Side-chain replacements in a nanobody against a bacterial cupin

The target was a bacterial cupin type-2 domain-containing protein: MSGYSINIEEKTLAGNNFREVLYTTKRSQLVIMTLQPGEEIGLEHHDGHDQFIRVEAGEGVALLDGEEHKLEDGVAVVIPAGTEHNVINTSKTEPMRLYTLYTPPEHPDGIIHATKAEADEYERQHGH

The starting nanobody, numbered sequentially along its chain, was: QVQLVESGGGSVQAGGSLRLSCAASGVVSILDRMGWFRQAPGKQREFVAAIYLEVGKTYYADSVKGRFTITRDNAKNTMYLQMDSLKPEDTAVYYCNAVRWINADSPEKYWGQGTQVTVSS

The predicted pose of the binder on its target:
């Protein structure tokens, strides 16, 4: 495959889907996410995946094995495999917009979940 | 600039309940998160529960999940910890805590004086 390039800042800032997979290889998966005010990704861990997160806009908190890490524009978070984590938008008014890289891929290629509810429904149906 | 005062501690038999209060005063509008920590004799201070003030989301330590409930009365600037099904291992000094993030690297932390909770078997 020839690869993929995009202005990730512009793409992330223009997004409005809870989760949108942009590009998937055998070893990497680029995803953008928008958390509406008060939304959260949800408490989880990935035994076989590291996850990089970069916040392009918004404010919130990442919980990593119960430790709080403040999120704001420009913050990067690296989540090692096995770390229990959550990401919470702590603003009542503003979305949090972030992109993430899974190593290796976590989600089906090309999947889009417009809302948290759609993402939760998908995971319920597929045994996650 | 922010003061936190706990109340409601005391002695109770195992299986009992207590409700702790934390009154916040001063420039409370700057606070991002309030919560409870506890410290038993000879142990390090440990996290119990937190509430993110703008959105009302709560988070609990595994050891208290399902037994403790954190709530807030915005009108009174008071946070509560309802402690049910208490066990002797819940015996500790409970501290009210609050955080303001100036930025991701610069938290300001505020602590109350602590209130003793004793659970006898």
């Amino acid at each position: 495959m020839s690869g993929y390039s995009i202005n990730i800042e512009e793409k992330t800032l223009a997004g409005n889907n809870f989760r949108e997979v942009l590009y998937t290889t055998k070893r990497s998966q680029l995803v953008i996410m928008t958390l509406q005010p008060g939304e959260e990704i949800g408490l989880e861990h990935h035994d076989g995946h590291d996850q990089f997160i970069r916040v392009e806009a918004g404010e919130g908190v990442a919980l990593l094995d119960g430790e709080e890490h403040k999120l704001e524009d420009g913050v990067a978070v690296v989540i090692p495999a096995g770390t229990e984590h959550n990401v919470i938008n702590t603003s009542k008014t503003e979305p949090m917009r972030l992109y993430t890289l899974y190593t290796p891929p976590e989600h089906p290629d090309g999947i889009i979940h417009a809302t948290k509810a759609e993402a939760d429904e998908y995971e319920r149906q597929h045994g996650h | 600039q922010v003061q936190l005062v706990e109340s409601g501690g005391g002695s109770v038999q195992a299986g009992g309940s207590l409700r702790l209060s934390c009154a916040a005063s001063g420039v409370v509008s700057i606070l991002d998160r309030m919560g409870w920590f506890r410290q038993a004799p000879g142990k390090q201070r440990e996290f119990v529960a937190a509430i993110y003030l703008e959105v009302g989301k709560t988070y609990y330590a595994d050891s208290v999940k399902g037994r403790f409930t954190i709530t807030r009365d915005n009108a009174k600037n008071t946070m509560y910890l309802q402690m049910d099904s208490l066990k002797p291992e819940d015996t500790a000094v409970y501290y009210c805590n609050a955080v303001r993030w100036i930025n991701a690297d610069s938290p300001e932390k505020y602590w109350g004086q602590g209130t003793q909770v004793t659970v006898s078997s």

All structures were computed, and every judgement of binding came from a predicted interface score rather than a measurement.

The first trial, Y52F/R100S/D105N, came out far behind the starting nanobody in the prediction. Binder Y52, in CDR2, had rested against target V61 and T90 and hydrogen-bonded to target E68, a bond phenylalanine cannot make. R100 and D105, in CDR3, had no stable partners. The variant could not be placed reliably, and no single replacement could be blamed.

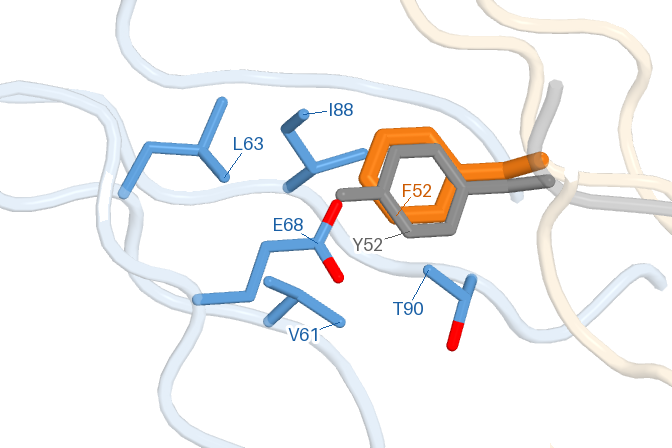
Y52F, with the old side chain gray, the new one orange, and target V61, L63, E68, I88 and T90 blue. Only one of the repeated predictions is pictured each time, with dashes for its possible hydrogen bonds; the text counts only contacts that most of the models share.

Y52Q/V55I/A104P was also far inferior by the score. It removed the ring at 52, enlarged a valine lying against target G38, T90 and S91, and put proline where the CDR3 backbone had hydrogen-bonded to target E72. Proline lacks an amide hydrogen and restricts the backbone, but without a dependable model any of the three could have been responsible.

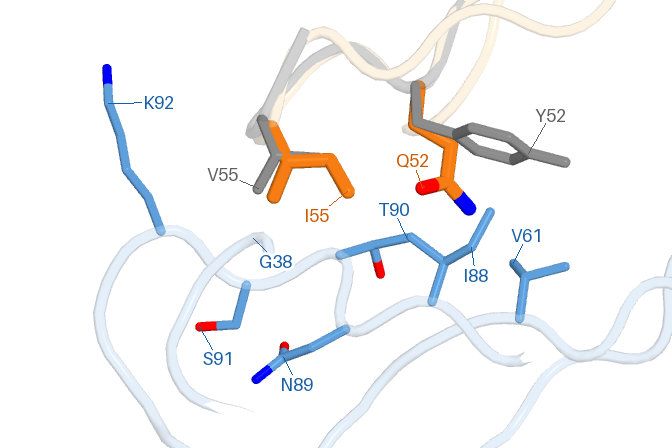
Y52Q/V55I superimposed on the earlier pose, near target G38, V61, T90 and S91.

R33L/K57R/Y59V fell far behind the start. Binder R33, in CDR1, had formed a salt bridge with target E68, K57 another with target E40, and Y59 had leaned on target L63. Leucine cannot keep the first bridge, and valine has less reach than tyrosine, though the variant's uncertain placement left both explanations tentative.

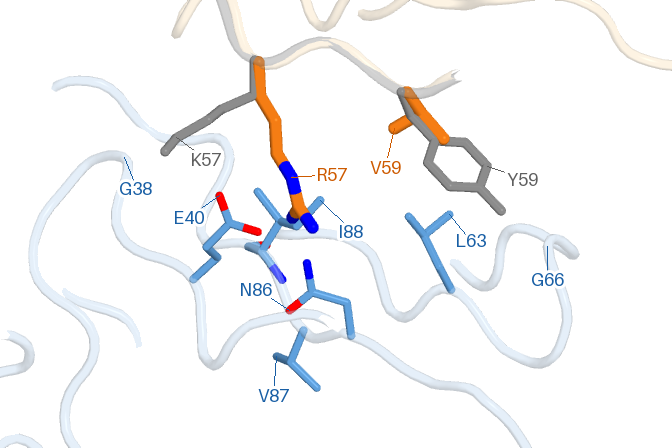
K57R/Y59V superimposed on the earlier pose, near target E40, L63 and I88.

Y52F/S106D came out about level with the start and was not kept. F52 gave up the hydrogen bond to target E68 but retained target V61 and T90 and added I88. Binder position 106 still had no lasting contact, while framework D62 came near the like-charged target E84. The tyrosine hydroxyl thus seemed dispensable, which suggested that the first trial's loss involved its CDR3 replacements.

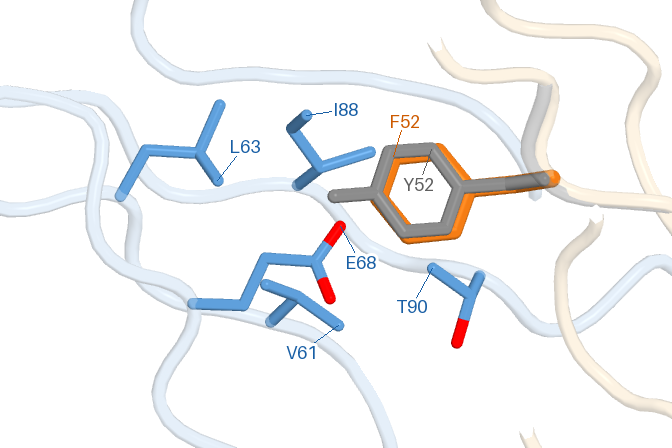
Y52F beside target V61, L63, E68, I88 and T90.

V55T alone put the design far behind in the prediction. Threonine resembles valine in shape but exchanges a methyl group for a hydroxyl. No trustworthy complex emerged; plausibly, the spot against target G38, T90 and S91 buried the polar group without offering it a partner.

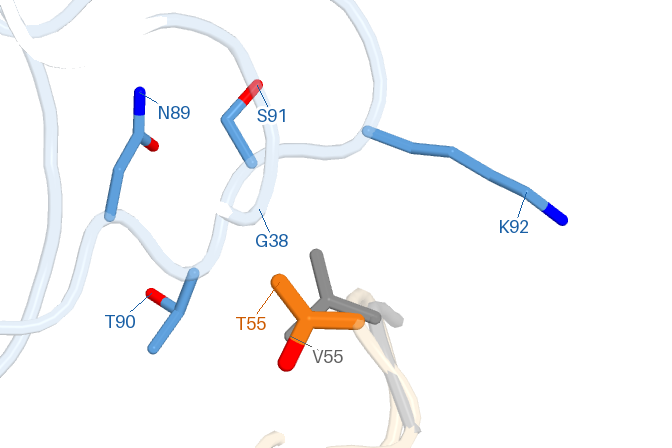
V55T superimposed on the earlier pose, near target G38, T90, S91 and K92.

By the score, Y52R/W101F was far inferior to the start. Both original rings had touched target V61, and W101, in CDR3, also lay along target E68 and K70. Introducing a charge and shrinking the larger ring may have uncovered this patch, although the new arrangement could not be modelled with confidence.

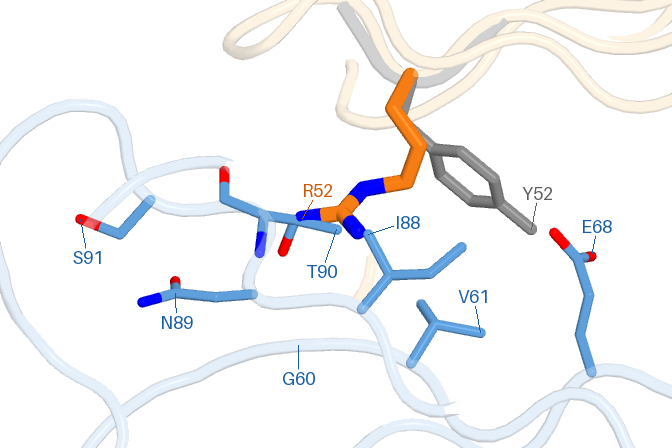
Y52R superimposed on the earlier pose, near target V61, E68, I88 and T90.

Y59L/W101F/A104V likewise came out far behind. It reduced the side chains facing target L63 and V61 and added a branched one where alanine had fitted against target K70 and E72. Lost packing and crowding were both possible, and no reliable structure distinguished them.

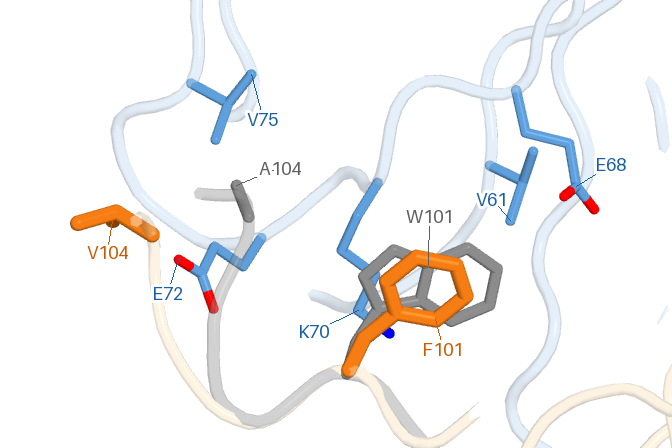
W101F/A104V superimposed on the earlier pose, near target V61, E68, K70 and E72.

The prediction placed R33Y/Y59F/N103P far behind as well. The charge that had paired with target E68 was again removed, binder position 59 lost its hydroxyl, and proline constrained a CDR3 position that had only grazed target K70 and E72. The binding mode was left unresolved. Both trials that replaced R33 fared badly, but neither isolated it.

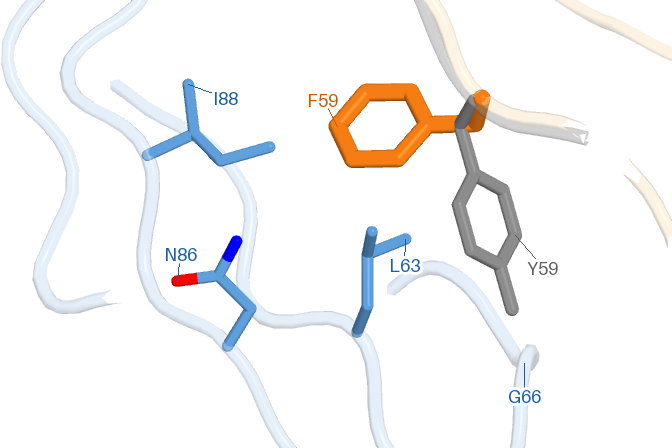
Y59F superimposed on the earlier pose, near target L63, G66, N86 and I88.

Y52F/K57I/V99K came out ahead of the start and became the running best. F52 lay against target V61, I88 and T90, and I57 exchanged the salt bridge with target E40 for contact with the same I88. In CDR3, where V99 had lacked a stable partner, K99 formed a salt bridge with target E68. Binder D62 again approached target E84. Since Y52F had brought no gain alongside S106D, the advantage probably involved the nonpolar contact at 57, the new charge pair, or both.

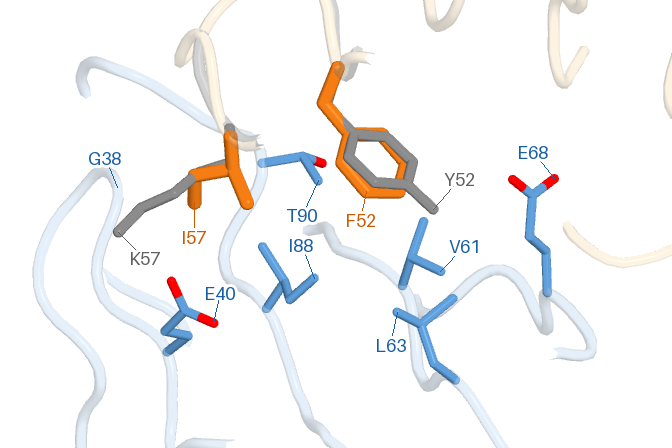
Y52F/K57I beside target E40, V61, E68, I88 and T90.

Against this running best, I57R/N103Y was far inferior by the score. Arginine put a long, charged side chain where isoleucine had covered target I88, and tyrosine added bulk near target K70 and E72. Either might have disturbed the fit, but the variant found no convincing position on the target.

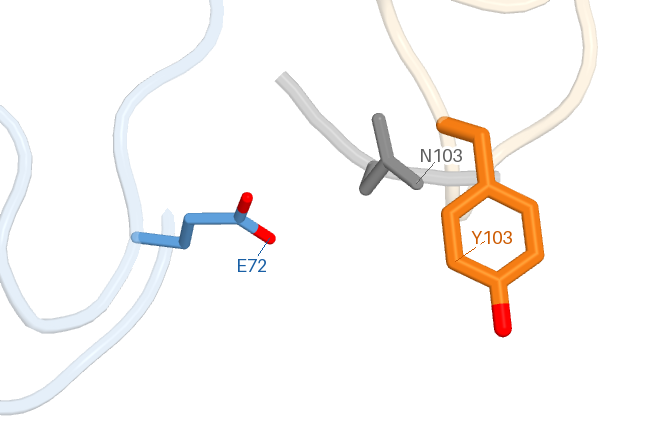
N103Y superimposed on the earlier pose, near target E72.

P107Y proved superior by the score and was carried forward. Neither proline nor tyrosine at this CDR3 position made a persistent contact with the target, so the contacts did not explain the gain. Freeing the backbone from proline may have helped the loop settle.

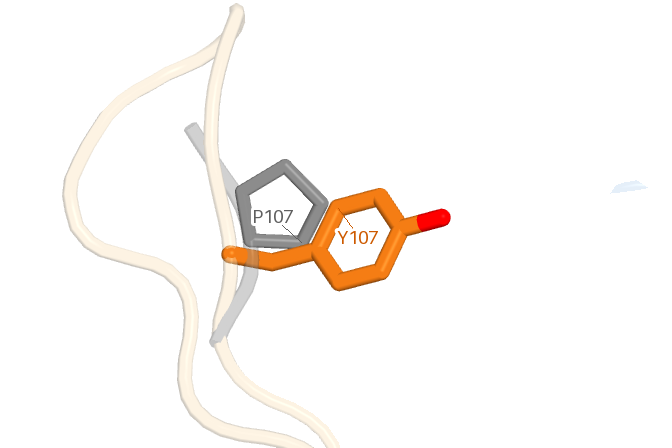
P107Y, with no target residue close enough to be drawn.

F52I/I57V/N103L came out far behind the new running best. Of target V61, I88 and T90, I52 kept only T90. Binder position 57 moved from target E40 and I88 to T90 and K92, and L103 had no stable partner. The nanobody shifted, bringing framework F47 onto target L63, G66 and E68, while binder E54 lost its packing with target K92 and V55 left target G38 and T90. The larger side chains at 52 and 57 may have held CDR2 in register.

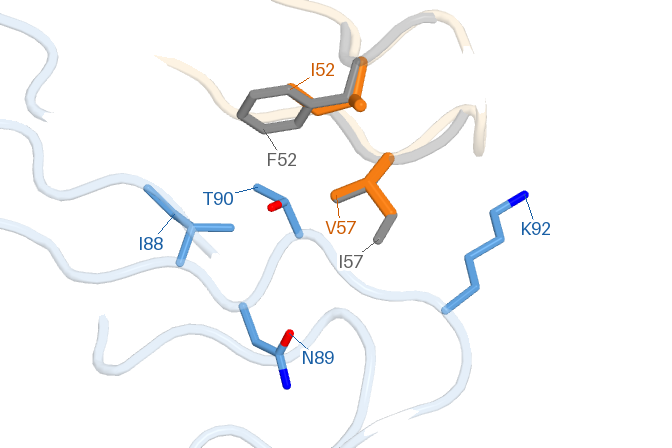
F52I/I57V, with the old binder superimposed on the new pose, near target I88, N89, T90 and K92.

The single replacement F52L was inferior by the score. Leucine still reached target V61 and I88 but no longer T90. Nonpolar character alone therefore seemed insufficient, and the broad, flat ring was probably better at spanning this surface.

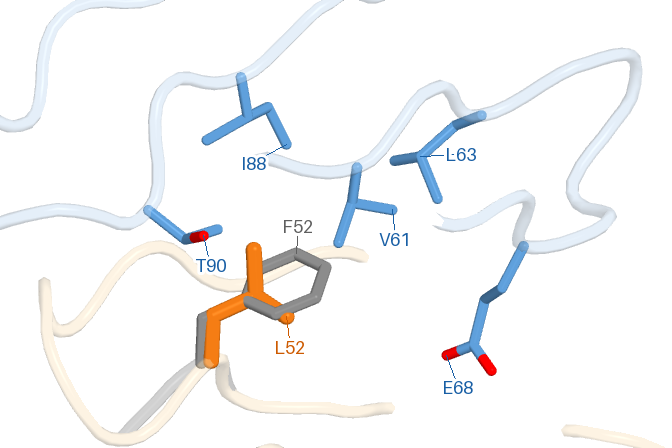
F52L beside target V61, L63, E68, I88 and T90.

R100N/K109E came out ahead in the prediction, and both replacements joined the running best. Neither CDR3 position engaged the target steadily before or after, so no direct contact accounted for the result. A less positive binder might suit this glutamate-rich site, or the loop's conformation might have been affected; the two replacements were not separated.

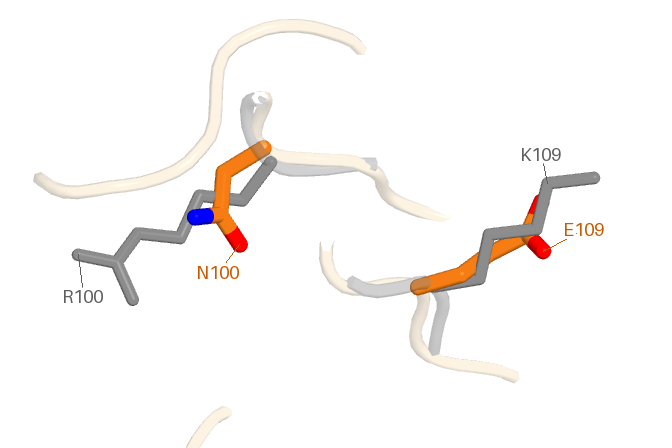
R100N/K109E, with no target residue close enough to be drawn.

F52R left the design far behind that running best. Arginine formed a salt bridge with target E59 and a hydrogen bond to the backbone of target T90, but the ring's packing against target V61, I88 and T90 was gone. The binder moved, with E54 drawing away from target S91 and K92, and V55 from target S91. The new polar bonds apparently could not make up for the nonpolar fit.

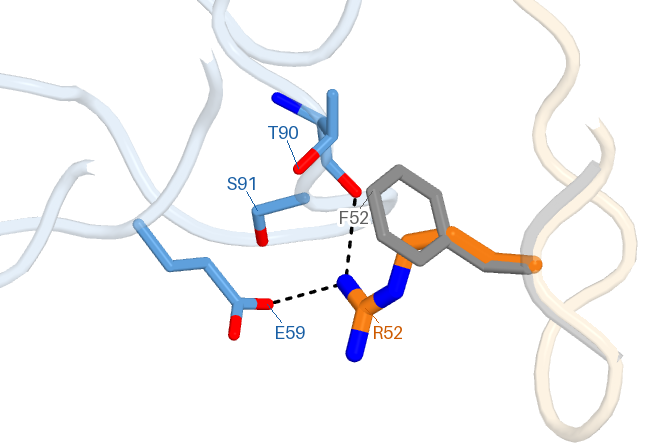
F52R, with the old binder superimposed on the new pose, near target E59, T90 and S91.

F52N/E54D, too, was far inferior by the score. N52 merely brushed target T90. Binder E54 had lain along target S91 and K92 and hydrogen-bonded to the K92 backbone, whereas the shorter aspartate held no lasting contact. The nanobody slid again, setting F47 on target L63, G66 and E68 and lifting V55 off target G38, T90 and S91. The resemblance to the trial containing F52I suggested that losing the ring contributed.

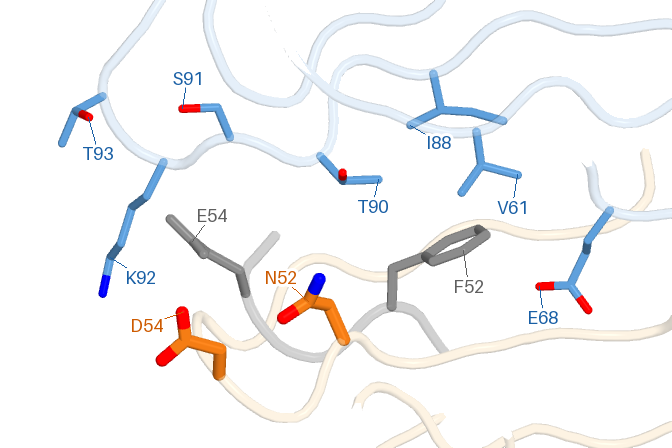
F52N/E54D beside target V61, I88, T90, S91 and K92.

With Y59I/N103G, the design came out far behind in the prediction. In the running best, Y59 touched target L63 and E68 and hydrogen-bonded to the latter; isoleucine kept only L63. G103 skimmed target K70 and E72 as asparagine had, and binder I57 gained contact with target G38. The lost link to E68 was a likely cause, although glycine may also have loosened CDR3.

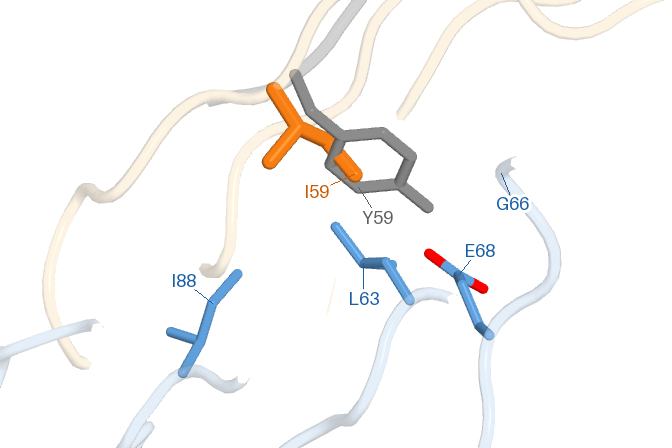
Y59I beside target L63, G66, E68 and I88.

N103D was about even with the running best by the score and was not adopted. Aspartate, like the similarly shaped asparagine, made only glancing contact with target K70 and E72, perhaps too little for its charge to matter.

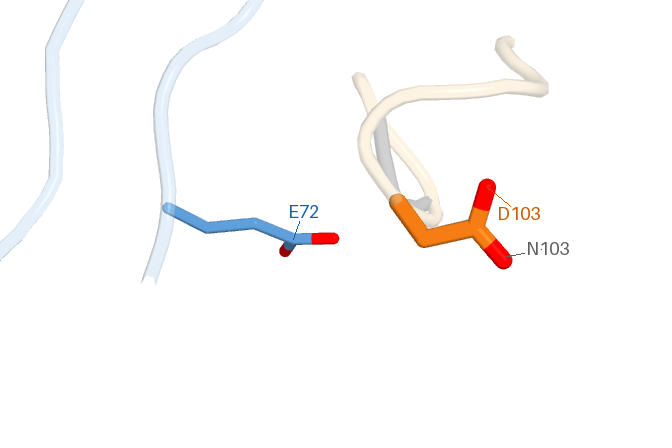
N103D beside target E72.

The best design overall carried Y52F/K57I/V99K/R100N/P107Y/K109E. It came out far ahead of the start in the prediction, with a confidently modelled interface, and its sequence was: QVQLVESGGGSVQAGGSLRLSCAASGVVSILDRMGWFRQAPGKQREFVAAIFLEVGITYYADSVKGRFTITRDNAKNTMYLQMDSLKPEDTAVYYCNAKNWINADSYEEYWGQGTQVTVSS

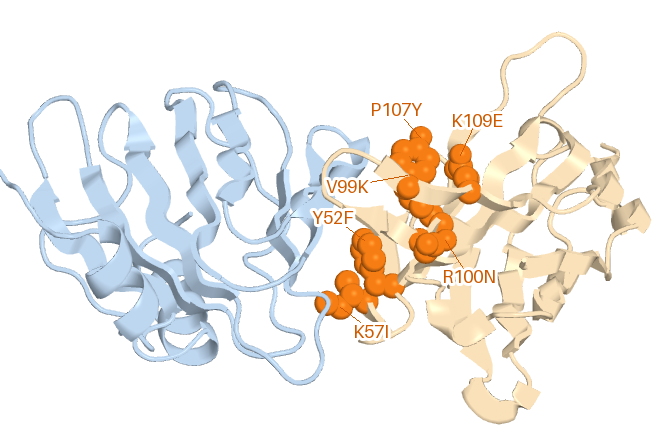
The final complex, with the target pale blue, the binder pale orange, and side chains that differ from the start as orange spheres.

Taken together, the predictions favored a nonpolar CDR2 surface: an aromatic ring at 52 across target V61, I88 and T90, valine at 55 against target G38 and the T90 to K92 loop, and isoleucine at 57 on target I88. Single replacements supported the first two, whereas I57 arrived with other changes. Around target E68, the favored design placed positive side chains at 33 and 99, a hydrogen-bonding tyrosine at 59 and a broad tryptophan at 101. Binder E54 bonded to the backbone of target K92, and the backbone of binder A104 to target E72, though none of these residues was tested alone. Tyrosine at 107 and the N100 and E109 pair were also favored, for reasons the contacts did not reveal.

The predictions disfavored smaller or charged side chains in place of the ring at 52, and a hydroxyl at 55. With less certainty, because the replacements came in groups, they also argued against removing the charge at 33, shortening 54, 59 or 101, and putting valine or proline at 104.